# Questions at a Helical Surface: A Nanobody Meets CsoR

Our target is CsoR, a bacterial transcriptional repressor that senses copper. The binder is a nanobody of 113 residues, and both chains are numbered sequentially from their first residue. Every structure and every outcome discussed here comes from computation; nothing was measured at the bench.

The target's sequence: MDDKTQMDAVHRLKSISGHINGIVRMLEEDRYCIDVIKQIQAAQTALSRVSESILDAHLRTCVTTAIQHDDQHERERVLGDVVEVFRYSNK

The starting nanobody: EVQLVESGGGVVQPGGSLRLSCVASRIPIRFHAMAWYRQTPGNQRDWLATIDNEGNTEYADSVKGRFTVSRDNAKNTVYLQMNSLRPEDTALYYCRDLLLDYWGQGTLVTVSS

The two are predicted to dock like this:
């Protein structure tokens, strides 16, 4: 995974961590529960988008490497990883 | 539709100052970390600054001490105060909702020598 993708993912995960701390404060302030739930859902969406970005970067790297080296074993391994991730997303 | 709209860009002499604004529509940003990026032609967007939902800030080394990010949640707006501008600061400047990954269209800053 390239340095720019890694830095971006770190920034986004730090943002999500801060958002979760904000949700804790909403609960401590006894805020309306639907508003709290909406913020939890925003965090879930944000996590999913970071996961998708990491997967996209991984696939671009692995596909490029597999093509350049013409490595069928590596191609099958990468395809297996993609299928596994897809299955978790659909559970 | 969620929109982030940047404004305040323009042409300025080296050593000058500009203040950029980013107004968010159709989402409240008060609980979201927001960030500024810039892009020169042919390059990827470079991270400049982040402001979290508590007002804590972080800056790239290239702009630390010269740029200040702030927010006004009542106006649903984030600001970038740019001081001591240099020709290498010439770029298209983007606002980003870092939580949900929405981007603005950018505002152009030109620092001419």
């Amino acid at each position: 995974m390239d340095d720019k993708t890694q830095m971006d993912a770190v920034h986004r995960l730090k943002s999500i961590s801060g958002h979760i701390n904000g949700i804790v404060r909403m609960l401590e302030e006894d805020r309306y529960c639907i508003d709290v739930i909406k913020q939890i859902q925003a965090a879930q969406t944000a996590l999913s988008r970071v996961s998708e970005s990491i997967l996209d970067a991984h696939l671009r790297t692995c596909v490029t490497t597999a093509i350049q080296h013409d490595d069928q074993h590596e191609r099958e391994r990468v395809l297996g990883d993609v299928v596994e991730v897809f299955r978790y997303s659909n559970k | 539709e969620v929109q982030l709209v940047e404004s305040g860009g323009g042409v300025v002499q080296p050593g000058g100052s500009l203040r950029l604004s980013c107004v968010a529509s159709r989402i409240p940003i008060r609980f979201h970390a927001m960030a500024w990026y810039r892009q020169t032609p042919g390059n990827q967007r470079d991270w400049l600054a982040t402001i979290d939902n508590e007002g804590n800030t972080e800056y790239a080394d290239s702009v630390k001490g010269r740029f200040t990010v702030s927010r006004d949640n009542a106006k649903n707006t984030v600001y970038l105060q740019m001081n001591s501008l240099r020709p290498e600061d010439t770029a298209l400047y983007y606002c980003r909702d870092l939580l949900l990954d929405y981007w603005g269209q950018g505002t152009l800053v030109t620092v001419s020598s």

How does this starting design sit? In the model it lies across the target's helices, with only the target's Arg31 contacted in a loop. The binder's CDR3 does much of the work. Its Arg96 forms a salt bridge with the target's Asp8, Asp101 forms one with the target's Arg12, and Leu99 and Leu100 rest against helix residues. From CDR1, Phe31 covers the target's Met26 and Gln39, while Ala33 touches the target's Ser15. Glu54 in CDR2 pairs with the target's Arg25, and the framework's Asp46 pairs with the target's Lys4.

This design is the first incumbent. Each round mutates the incumbent of the moment, and a mutant replaces it only if it is predicted to be better.

## 1. Phe31→Leu and Arg96→Ser

Phe31, in CDR1, packs against the target's Met26 and Gln39, and its backbone hydrogen-bonds to the target's His19. Arg96, in CDR3, has its salt bridge to the target's Asp8, though the target's like-charged Arg12 is close by. Suppose both mutations go in: does the binder hold the target more firmly?

Prediction: No, less firmly. The model offers no reliable placement for either new side chain. Serine has no charge to pair with Asp8, which probably matters, but the two mutations can't be separated here. The incumbent stays.

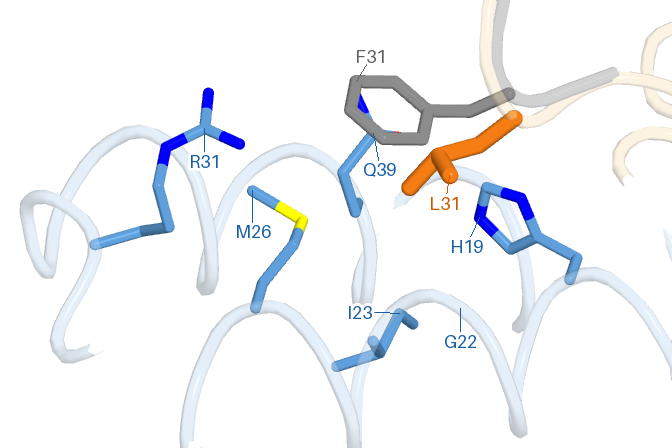
Close-up of Phe31→Leu, old side chain gray and new one orange, with the target's His19, Met26 and Gln39 among the residues in blue. Here and below, any dashes link polar atoms that lie close in one sampled model; the description keeps to bonds found in a majority of the models.

## 2. Arg96→Ala and Leu98→His

Arg96 is the salt-bridge partner of the target's Asp8. Leu98, also in CDR3, makes only light contact with the target's His11, Arg12 and Ser15. I'm worried this pair might wreck binding. Should I be?

Prediction: Yes, binding is expected to worsen. Neither new residue settles into a dependable position. Alanine, like serine, is uncharged, so a lost salt bridge is again a reasonable inference, with the histidine's share unknown. The incumbent stays.

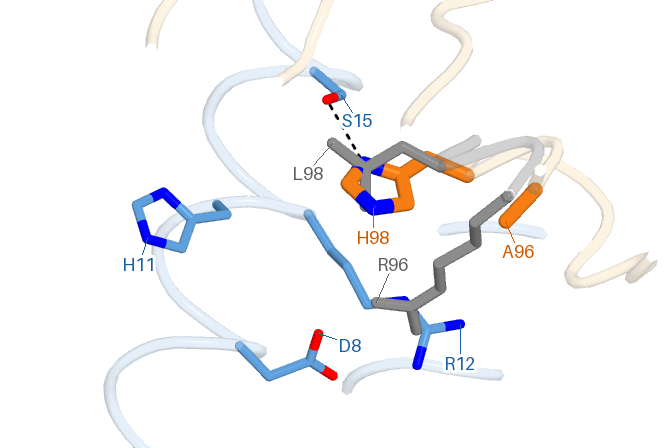
Close-up of Arg96→Ala and Leu98→His with the target's Asp8, His11, Arg12 and Ser15.

## 3. Asn53→His

Asn53, in CDR2, lightly brushes the target's Gly18, His19 and Gly22. How would you classify the effect of Asn53→His on interface affinity: enhancing, neutral or detrimental?

Prediction: Neutral. The modelled histidine hydrogen-bonds to the backbone of the target's Gly18 and packs against that glycine. Why do these contacts bring no predicted gain? They don't tell us. The incumbent stays.

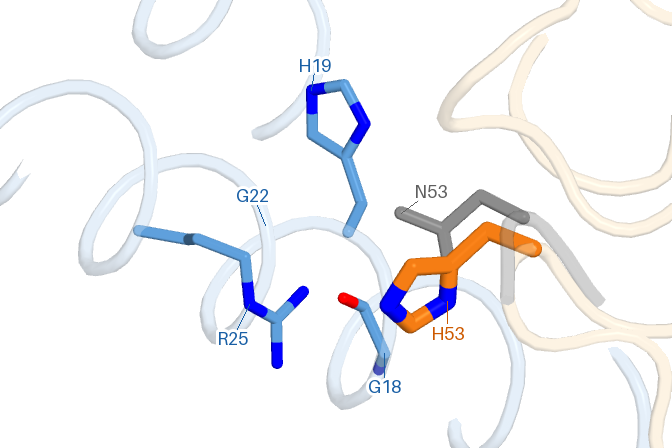
Close-up of Asn53→His with the target's Gly18, His19, Gly22 and Arg25.

## 4. Leu99→Tyr and Asp101→Tyr

Leu99, in CDR3, packs on the target's Ile16, His19 and Ala46. Asp101, two residues along, packs on the target's Arg12 and forms a salt bridge with it. Are two tyrosines here harmful or helpful to the complex?

Prediction: Harmful, and by a wide margin. No trustworthy pose emerges for either tyrosine. One likely factor is charge: tyrosine can't replace aspartate's salt bridge to Arg12. How much of the damage comes from position 99 remains open. The incumbent stays.

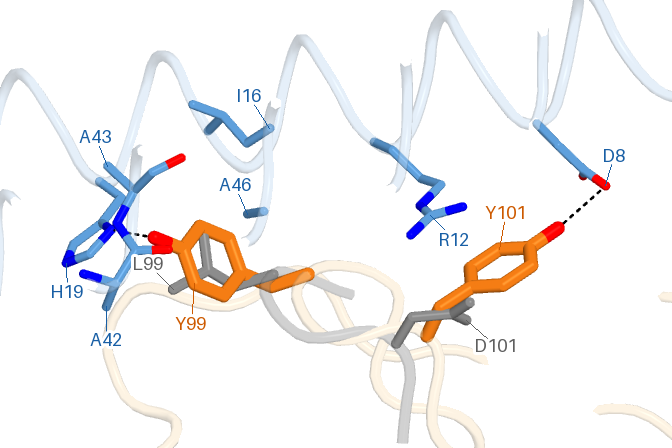
Close-up of Leu99→Tyr and Asp101→Tyr with target residues including Arg12, Ile16, His19 and Ala46.

## 5. Phe31→Ala and Leu98→Pro

Phe31 still packs on the target's Met26 and Gln39, and Leu98 still lies lightly near the target's His11, Arg12 and Ser15. Does the double mutant enhance binding?

Prediction: No, it reduces binding. The model is unsure where either replacement sits. Alanine is much smaller than phenylalanine and can cover less of the target, a plausible part of the loss; proline may contribute too. The incumbent stays.

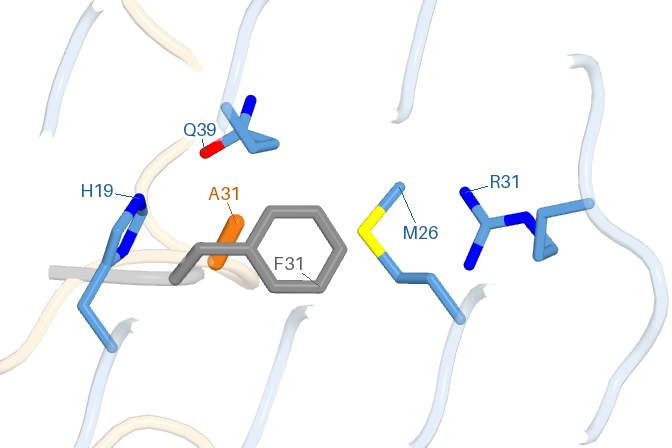
Close-up of Phe31→Ala with the target's His19, Met26, Arg31 and Gln39.

## 6. Leu99→Ile

Here Leu99, which packs on the target's Ile16, His19 and Ala46, changes alone. With isoleucine in its place, would the binder hold on more firmly?

Prediction: No, about as firmly as before. Isoleucine packs on the target's Ser15, Ile16, His19 and Ala42. The two side chains are similar in size and equally greasy, so a near tie makes sense. The incumbent stays.

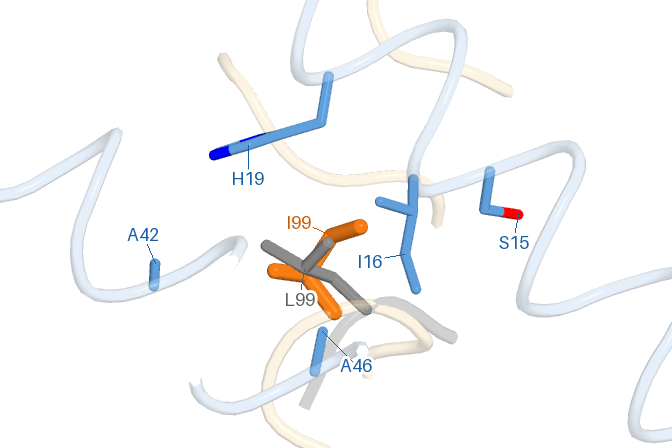
Close-up of Leu99→Ile with the target's Ser15, Ile16, His19, Ala42 and Ala46.

## 7. Leu98→Ala and Leu100→Lys

Leu98 has its light contacts with the target's His11, Arg12 and Ser15. Leu100 packs on the target's Thr45, and its backbone hydrogen-bonds to the target's Arg49. Might this pair wreck binding, and should that worry me?

Prediction: Yes, binding is expected to worsen severely. Neither new side chain is placed with confidence. Lysine brings a positive charge close to the target's positive Arg49, a likely source of repulsion, although the loss of leucine's bulk at 98 is mixed in. The incumbent stays.

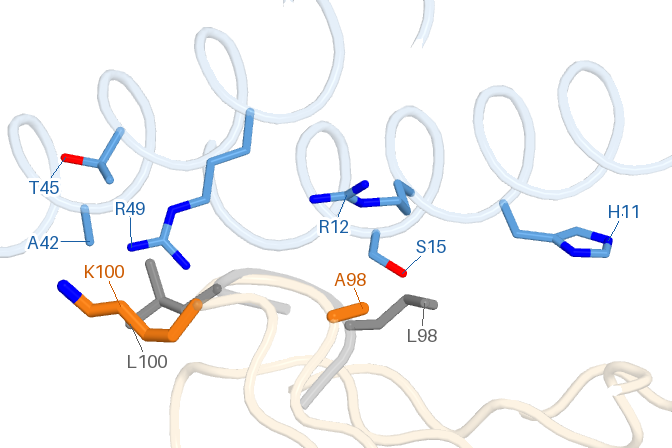
Close-up of Leu98→Ala and Leu100→Lys with target residues including Arg12, Thr45 and Arg49.

## 8. Asn53→Gln

Back to Asn53 and its faint contacts with the target's Gly18, His19 and Gly22. Is glutamine, one carbon longer, enhancing, neutral or detrimental?

Prediction: Neutral. Glutamine hydrogen-bonds to the backbone of the target's Gly18 and packs on that residue, just as histidine does in round 3. Both are polar and both leave the predicted affinity about level, so the position appears tolerant of such swaps. The incumbent stays.

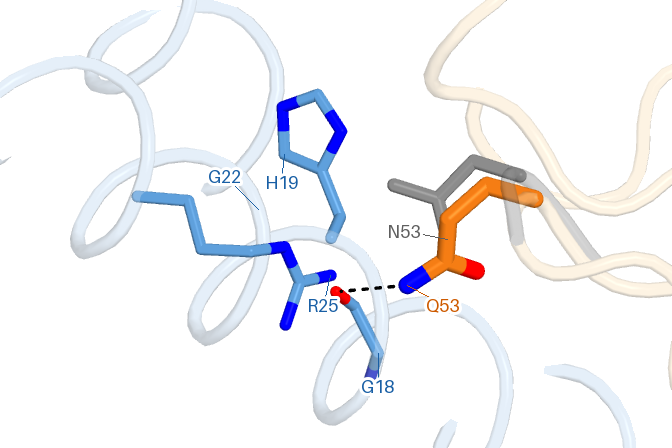
Close-up of Asn53→Gln with the target's Gly18, His19, Gly22 and Arg25.

## 9. Arg96→His and Leu100→Tyr

Arg96 holds the target's Asp8 by a salt bridge. Leu100 packs on the target's Thr45 and reaches the target's Arg49 through its backbone. Is the combined change harmful or helpful?

Prediction: Harmful. The model commits to no clear position for either residue. Histidine is often uncharged near neutral pH, so it is probably a weaker partner for Asp8 than arginine. What tyrosine does at 100 can't be read from this pair. The incumbent stays.

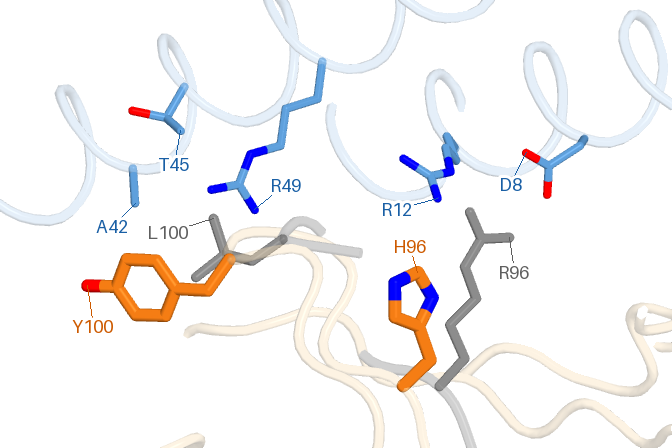
Close-up of Arg96→His and Leu100→Tyr with target residues including Asp8, Thr45 and Arg49.

## 10. Glu54→Leu and Leu98→Asp

Glu54, in CDR2, forms a salt bridge with the target's Arg25. Leu98 sits lightly against the target's His11, Arg12 and Ser15. Does swapping in leucine at 54 and aspartate at 98 improve binding?

Prediction: No, it reduces binding. Again the new side chains have no dependable pose. Leucine can't form a salt bridge with Arg25, which may explain some of the loss, while aspartate at 98 gives up a greasy side chain. The incumbent stays.

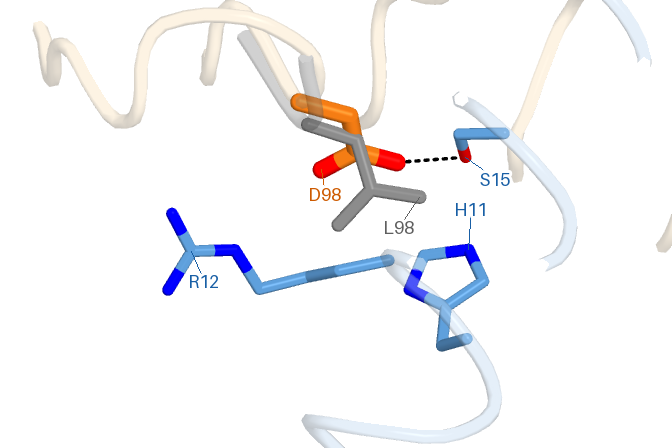
Close-up of Leu98→Asp with the target's His11, Arg12 and Ser15.

## 11. Glu58→Asp and Arg96→Trp

Glu58, in CDR2, has no steady contact with the target. Arg96 has its salt bridge to the target's Asp8. If these become aspartate and tryptophan, is the grip firmer?

Prediction: No, less firmly held. Neither replacement is confidently positioned. Glu58→Asp keeps the charge at a residue without steady contacts, so suspicion falls on tryptophan, which is large but can't form arginine's salt bridge. That remains an inference, since the two were not tried apart. The incumbent stays.

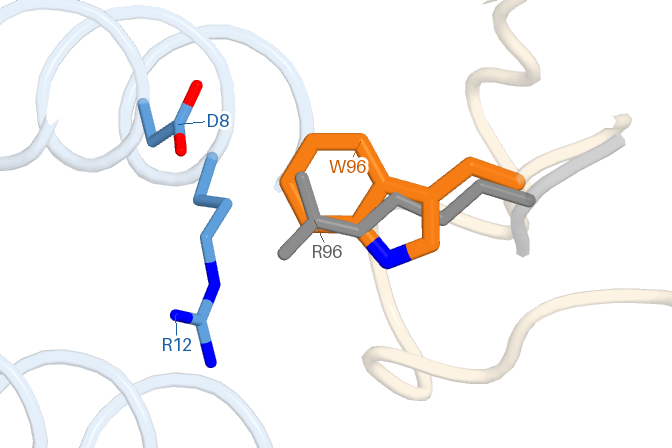
Close-up of Arg96→Trp with the target's Asp8 and Arg12.

## 12. Phe31→Leu and Leu99→Pro

Phe31 packs on the target's Met26 and Gln39, with a backbone hydrogen bond to His19. Leu99 packs on the target's Ile16, His19 and Ala46. Proline in a binding loop sounds alarming. Should I be worried?

Prediction: No, the pair seems to leave binding alone. Leu31 packs on the target's His19, Gly22 and Gln39. The backbones of Pro99 and Leu98 both hydrogen-bond to the target's Arg12, Leu100 packs on Ala46, and Tyr102 hydrogen-bonds to Arg49. These new contacts may make up for the packing lost at 99. The incumbent stays.

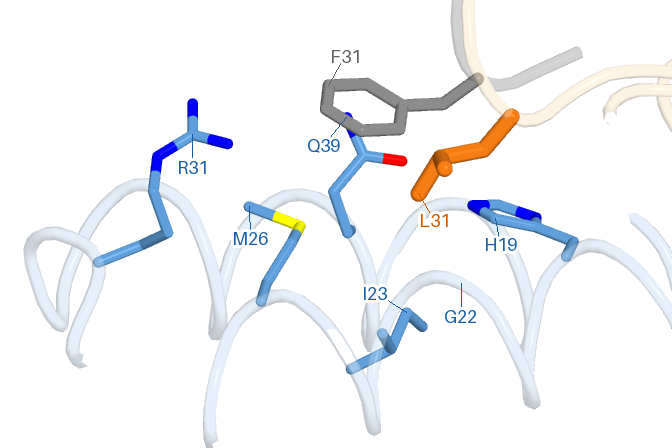
Close-up of Phe31→Leu with target residues including His19, Gly22, Met26 and Gln39.

## 13. Glu54→Gln and Leu98→Asn

Glu54 pairs with the target's Arg25, and Leu98 lightly touches the target's His11, Arg12 and Ser15. Both replacements are polar and uncharged. Enhancing, neutral or detrimental?

Prediction: Detrimental. The modelled positions of both are too uncertain to interpret. Glutamine is close to glutamate in size but lacks its charge, so a weakened attraction to Arg25 is a fair guess; asparagine's part is unresolved. The incumbent stays.

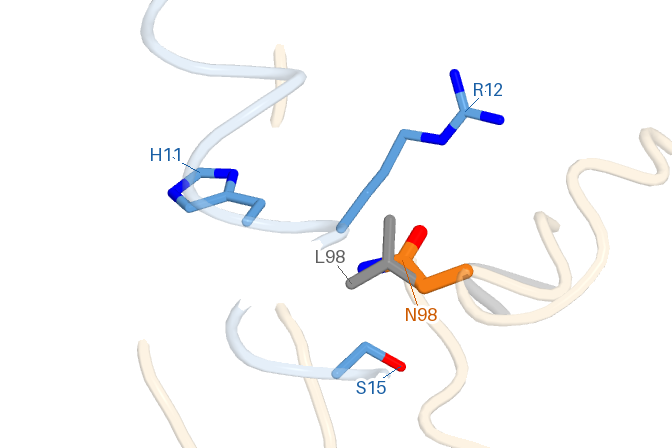
Close-up of Leu98→Asn with the target's His11, Arg12 and Ser15.

## 14. Leu99→Pro

Now proline replaces Leu99 alone, while Phe31 stays. Leu99 packs on the target's Ile16, His19 and Ala46. Is the mutation harmful or helpful?

Prediction: Harmful. Proline has no reliable pose here. It is smaller than leucine and probably fills this greasy patch less well. Compare round 12, where the same proline came with Phe31→Leu and broke even: the partner mutation appears to offset the cost. The incumbent stays.

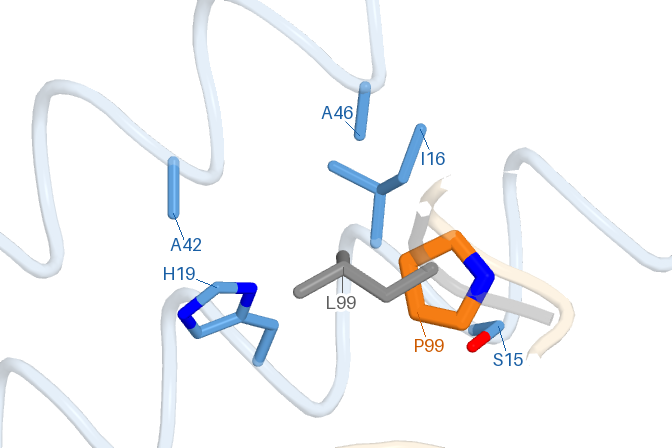
Close-up of Leu99→Pro with the target's Ser15, Ile16, His19, Ala42 and Ala46.

## 15. Ala33→Gly and Leu99→Phe

Ala33, in CDR1, packs on the target's Ser15. Leu99 packs on the target's Ile16, His19 and Ala46. Does trimming one and enlarging the other enhance binding?

Prediction: Yes, it enhances binding. Phe99 packs on the target's Ser15, Ile16, His19, Ala42, Ala43 and Ala46, and the backbones of Phe99 and Gly33 both hydrogen-bond to Ser15. Trp47 also gains packing on Met7. There are costs: Phe31 loses its backbone bond to His19 and its packing on Met26, and Glu54 loses its salt bridge with Arg25. Phenylalanine's larger greasy surface likely helps, but glycine's share is not isolated. Both mutations carry forward in a new incumbent.

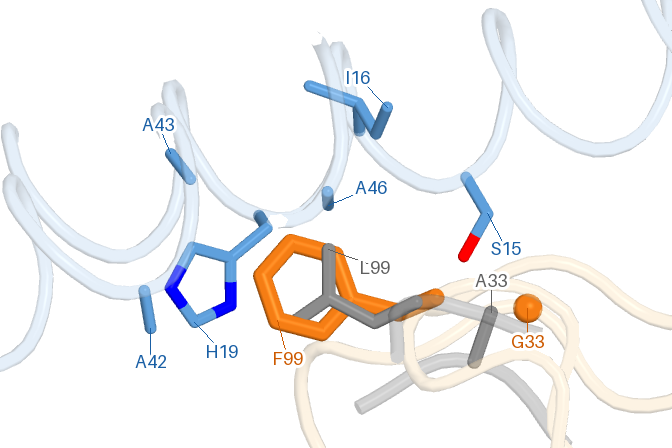
Close-up of Ala33→Gly and Leu99→Phe with target residues including Ser15, Ile16, His19 and Ala46.

## 16. Leu100→Tyr

In the new incumbent, Leu100 keeps its backbone hydrogen bond to the target's Arg49 but no longer packs on Thr45. Put tyrosine there alone: would the binder hold more firmly?

Prediction: No, about as firmly as before. Tyr100 only grazes the target's Ala42, and the backbone bond to Arg49 is gone. Elsewhere, the binder's His32 gains a hydrogen bond to and packing on the target's His19, while Asn53 loses its bond to Gly18's backbone. Gains and losses may simply cancel. The incumbent stays.

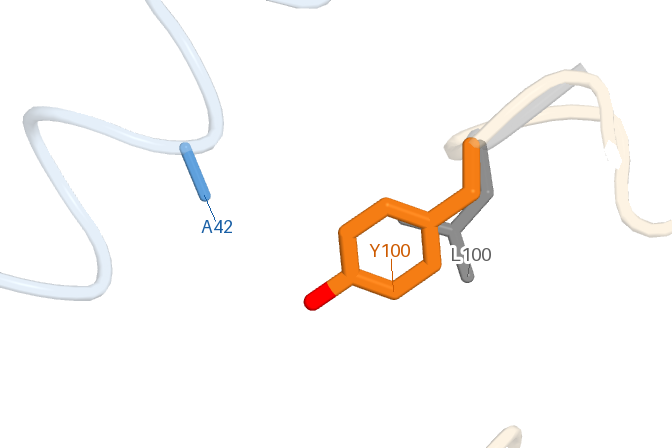
Close-up of Leu100→Tyr with the target's Ala42.

## 17. Leu100→Tyr and Asp101→Gly

The same tyrosine returns, now with glycine beside it. Leu100 has its backbone bond to the target's Arg49; Asp101 packs on the target's Arg12 and forms a salt bridge with it. Giving up that salt bridge worries me. Should it?

Prediction: No, the pair should enhance binding. Tyr100 packs on the target's Thr45, Ala46 and Arg49, and its backbone hydrogen-bonds to Arg12 and Arg49. Leu98's backbone also bonds to Arg12, and Tyr102 bonds to Arg49. Gly101 barely meets Arg12, and Phe99 no longer packs on Ser15. Since tyrosine alone is neutral in round 16, the gain depends on glycine being present, perhaps because its small size gives the loop room to adjust. Both mutations carry forward in a new incumbent.

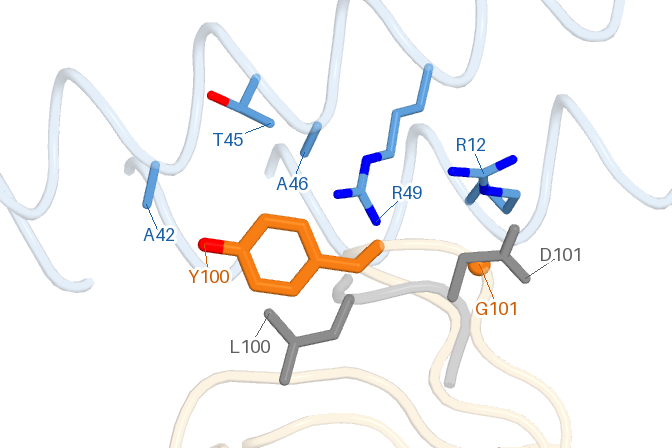
Close-up of Leu100→Tyr and Asp101→Gly with target residues including Arg12, Thr45, Ala46 and Arg49.

## 18. Phe31→Leu

Phe31 now packs only on the target's His19. Leucine replaces it, this time alone. Enhancing, neutral or detrimental?

Prediction: Enhancing. Leu31 packs on the same His19. The binder's Arg45 gains a backbone hydrogen bond to the target's Lys4, while Tyr100 loses its packing on Ala46. These contacts don't clearly explain the improvement; leucine's smaller size may suit the rearranged interface. The mutation carries forward.

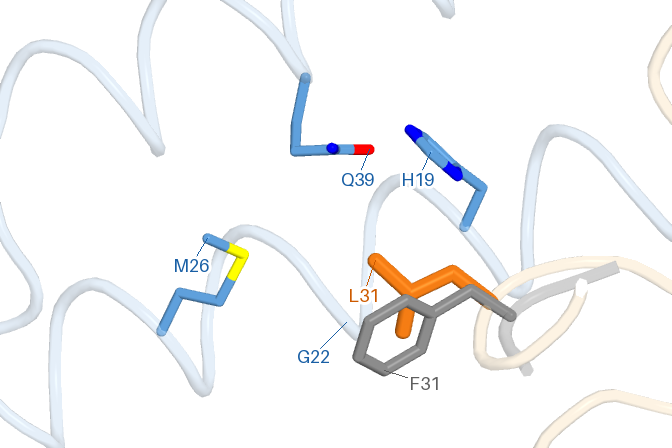
Close-up of Phe31→Leu with the target's His19, Gly22, Met26 and Gln39.

## The design that emerges

The last incumbent is the overall best, predicted to be far better than the start. It carries Phe31→Leu, Ala33→Gly, Leu99→Phe, Leu100→Tyr and Asp101→Gly, and its modelled interface is confident. The salt bridge between its Glu54 and the target's Arg25 is present again.

The final nanobody: EVQLVESGGGVVQPGGSLRLSCVASRIPIRLHGMAWYRQTPGNQRDWLATIDNEGNTEYADSVKGRFTVSRDNAKNTVYLQMNSLRPEDTALYYCRDLFYGYWGQGTLVTVSS

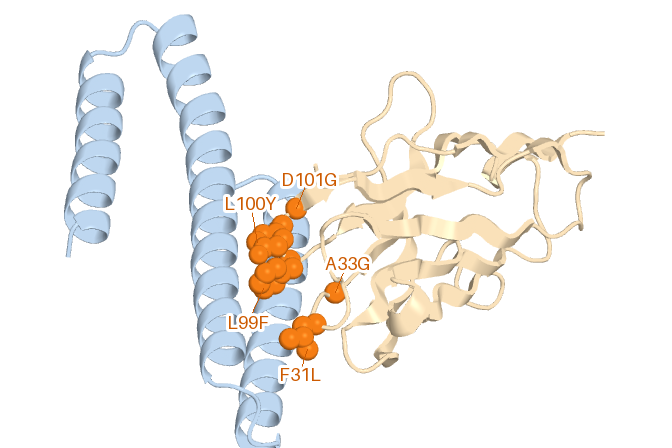
The whole final complex, target in pale blue and binder in pale orange, with the side chains that differ from the start shown as orange spheres.

## What this target wants from a binder

The predictions favor a greasy, well-filled contact at position 99, set against the target's Ile16, His19 and nearby alanines. Isoleucine matches leucine there, and phenylalanine belongs to an improving pair. Proline alone is a poor choice, and tyrosine appears in a pair that fails badly.

At 100, tyrosine is favored when glycine follows at 101; without that glycine it is neutral at best. Lysine near the target's Arg49 looks risky, though it was tried only alongside another change. Asp101's salt bridge to Arg12 proves dispensable in that tyrosine-glycine setting, but not a free position: tyrosine at 101 is part of the other badly failing pair.

Keep arginine at 96, facing the target's Asp8. Serine, alanine, histidine and tryptophan all appear in weakened designs, always with a second mutation, so the case is strong but not isolated. The same caution applies to keeping glutamate at 54 opposite Arg25, and leucine at 98, where every replacement tried sits in a losing pair.

At 31, leucine is favored in the final setting, while alanine occurs only in a weakened pair. Glycine at 33 arrives with Phe99, so its own value is unknown. Position 53 accepts asparagine, histidine or glutamine about equally. The framework contacts of Asp46 and Gln44 with Lys4, and of Trp47 with Met7 and His11, were never mutated; keeping them is prudent rather than proven.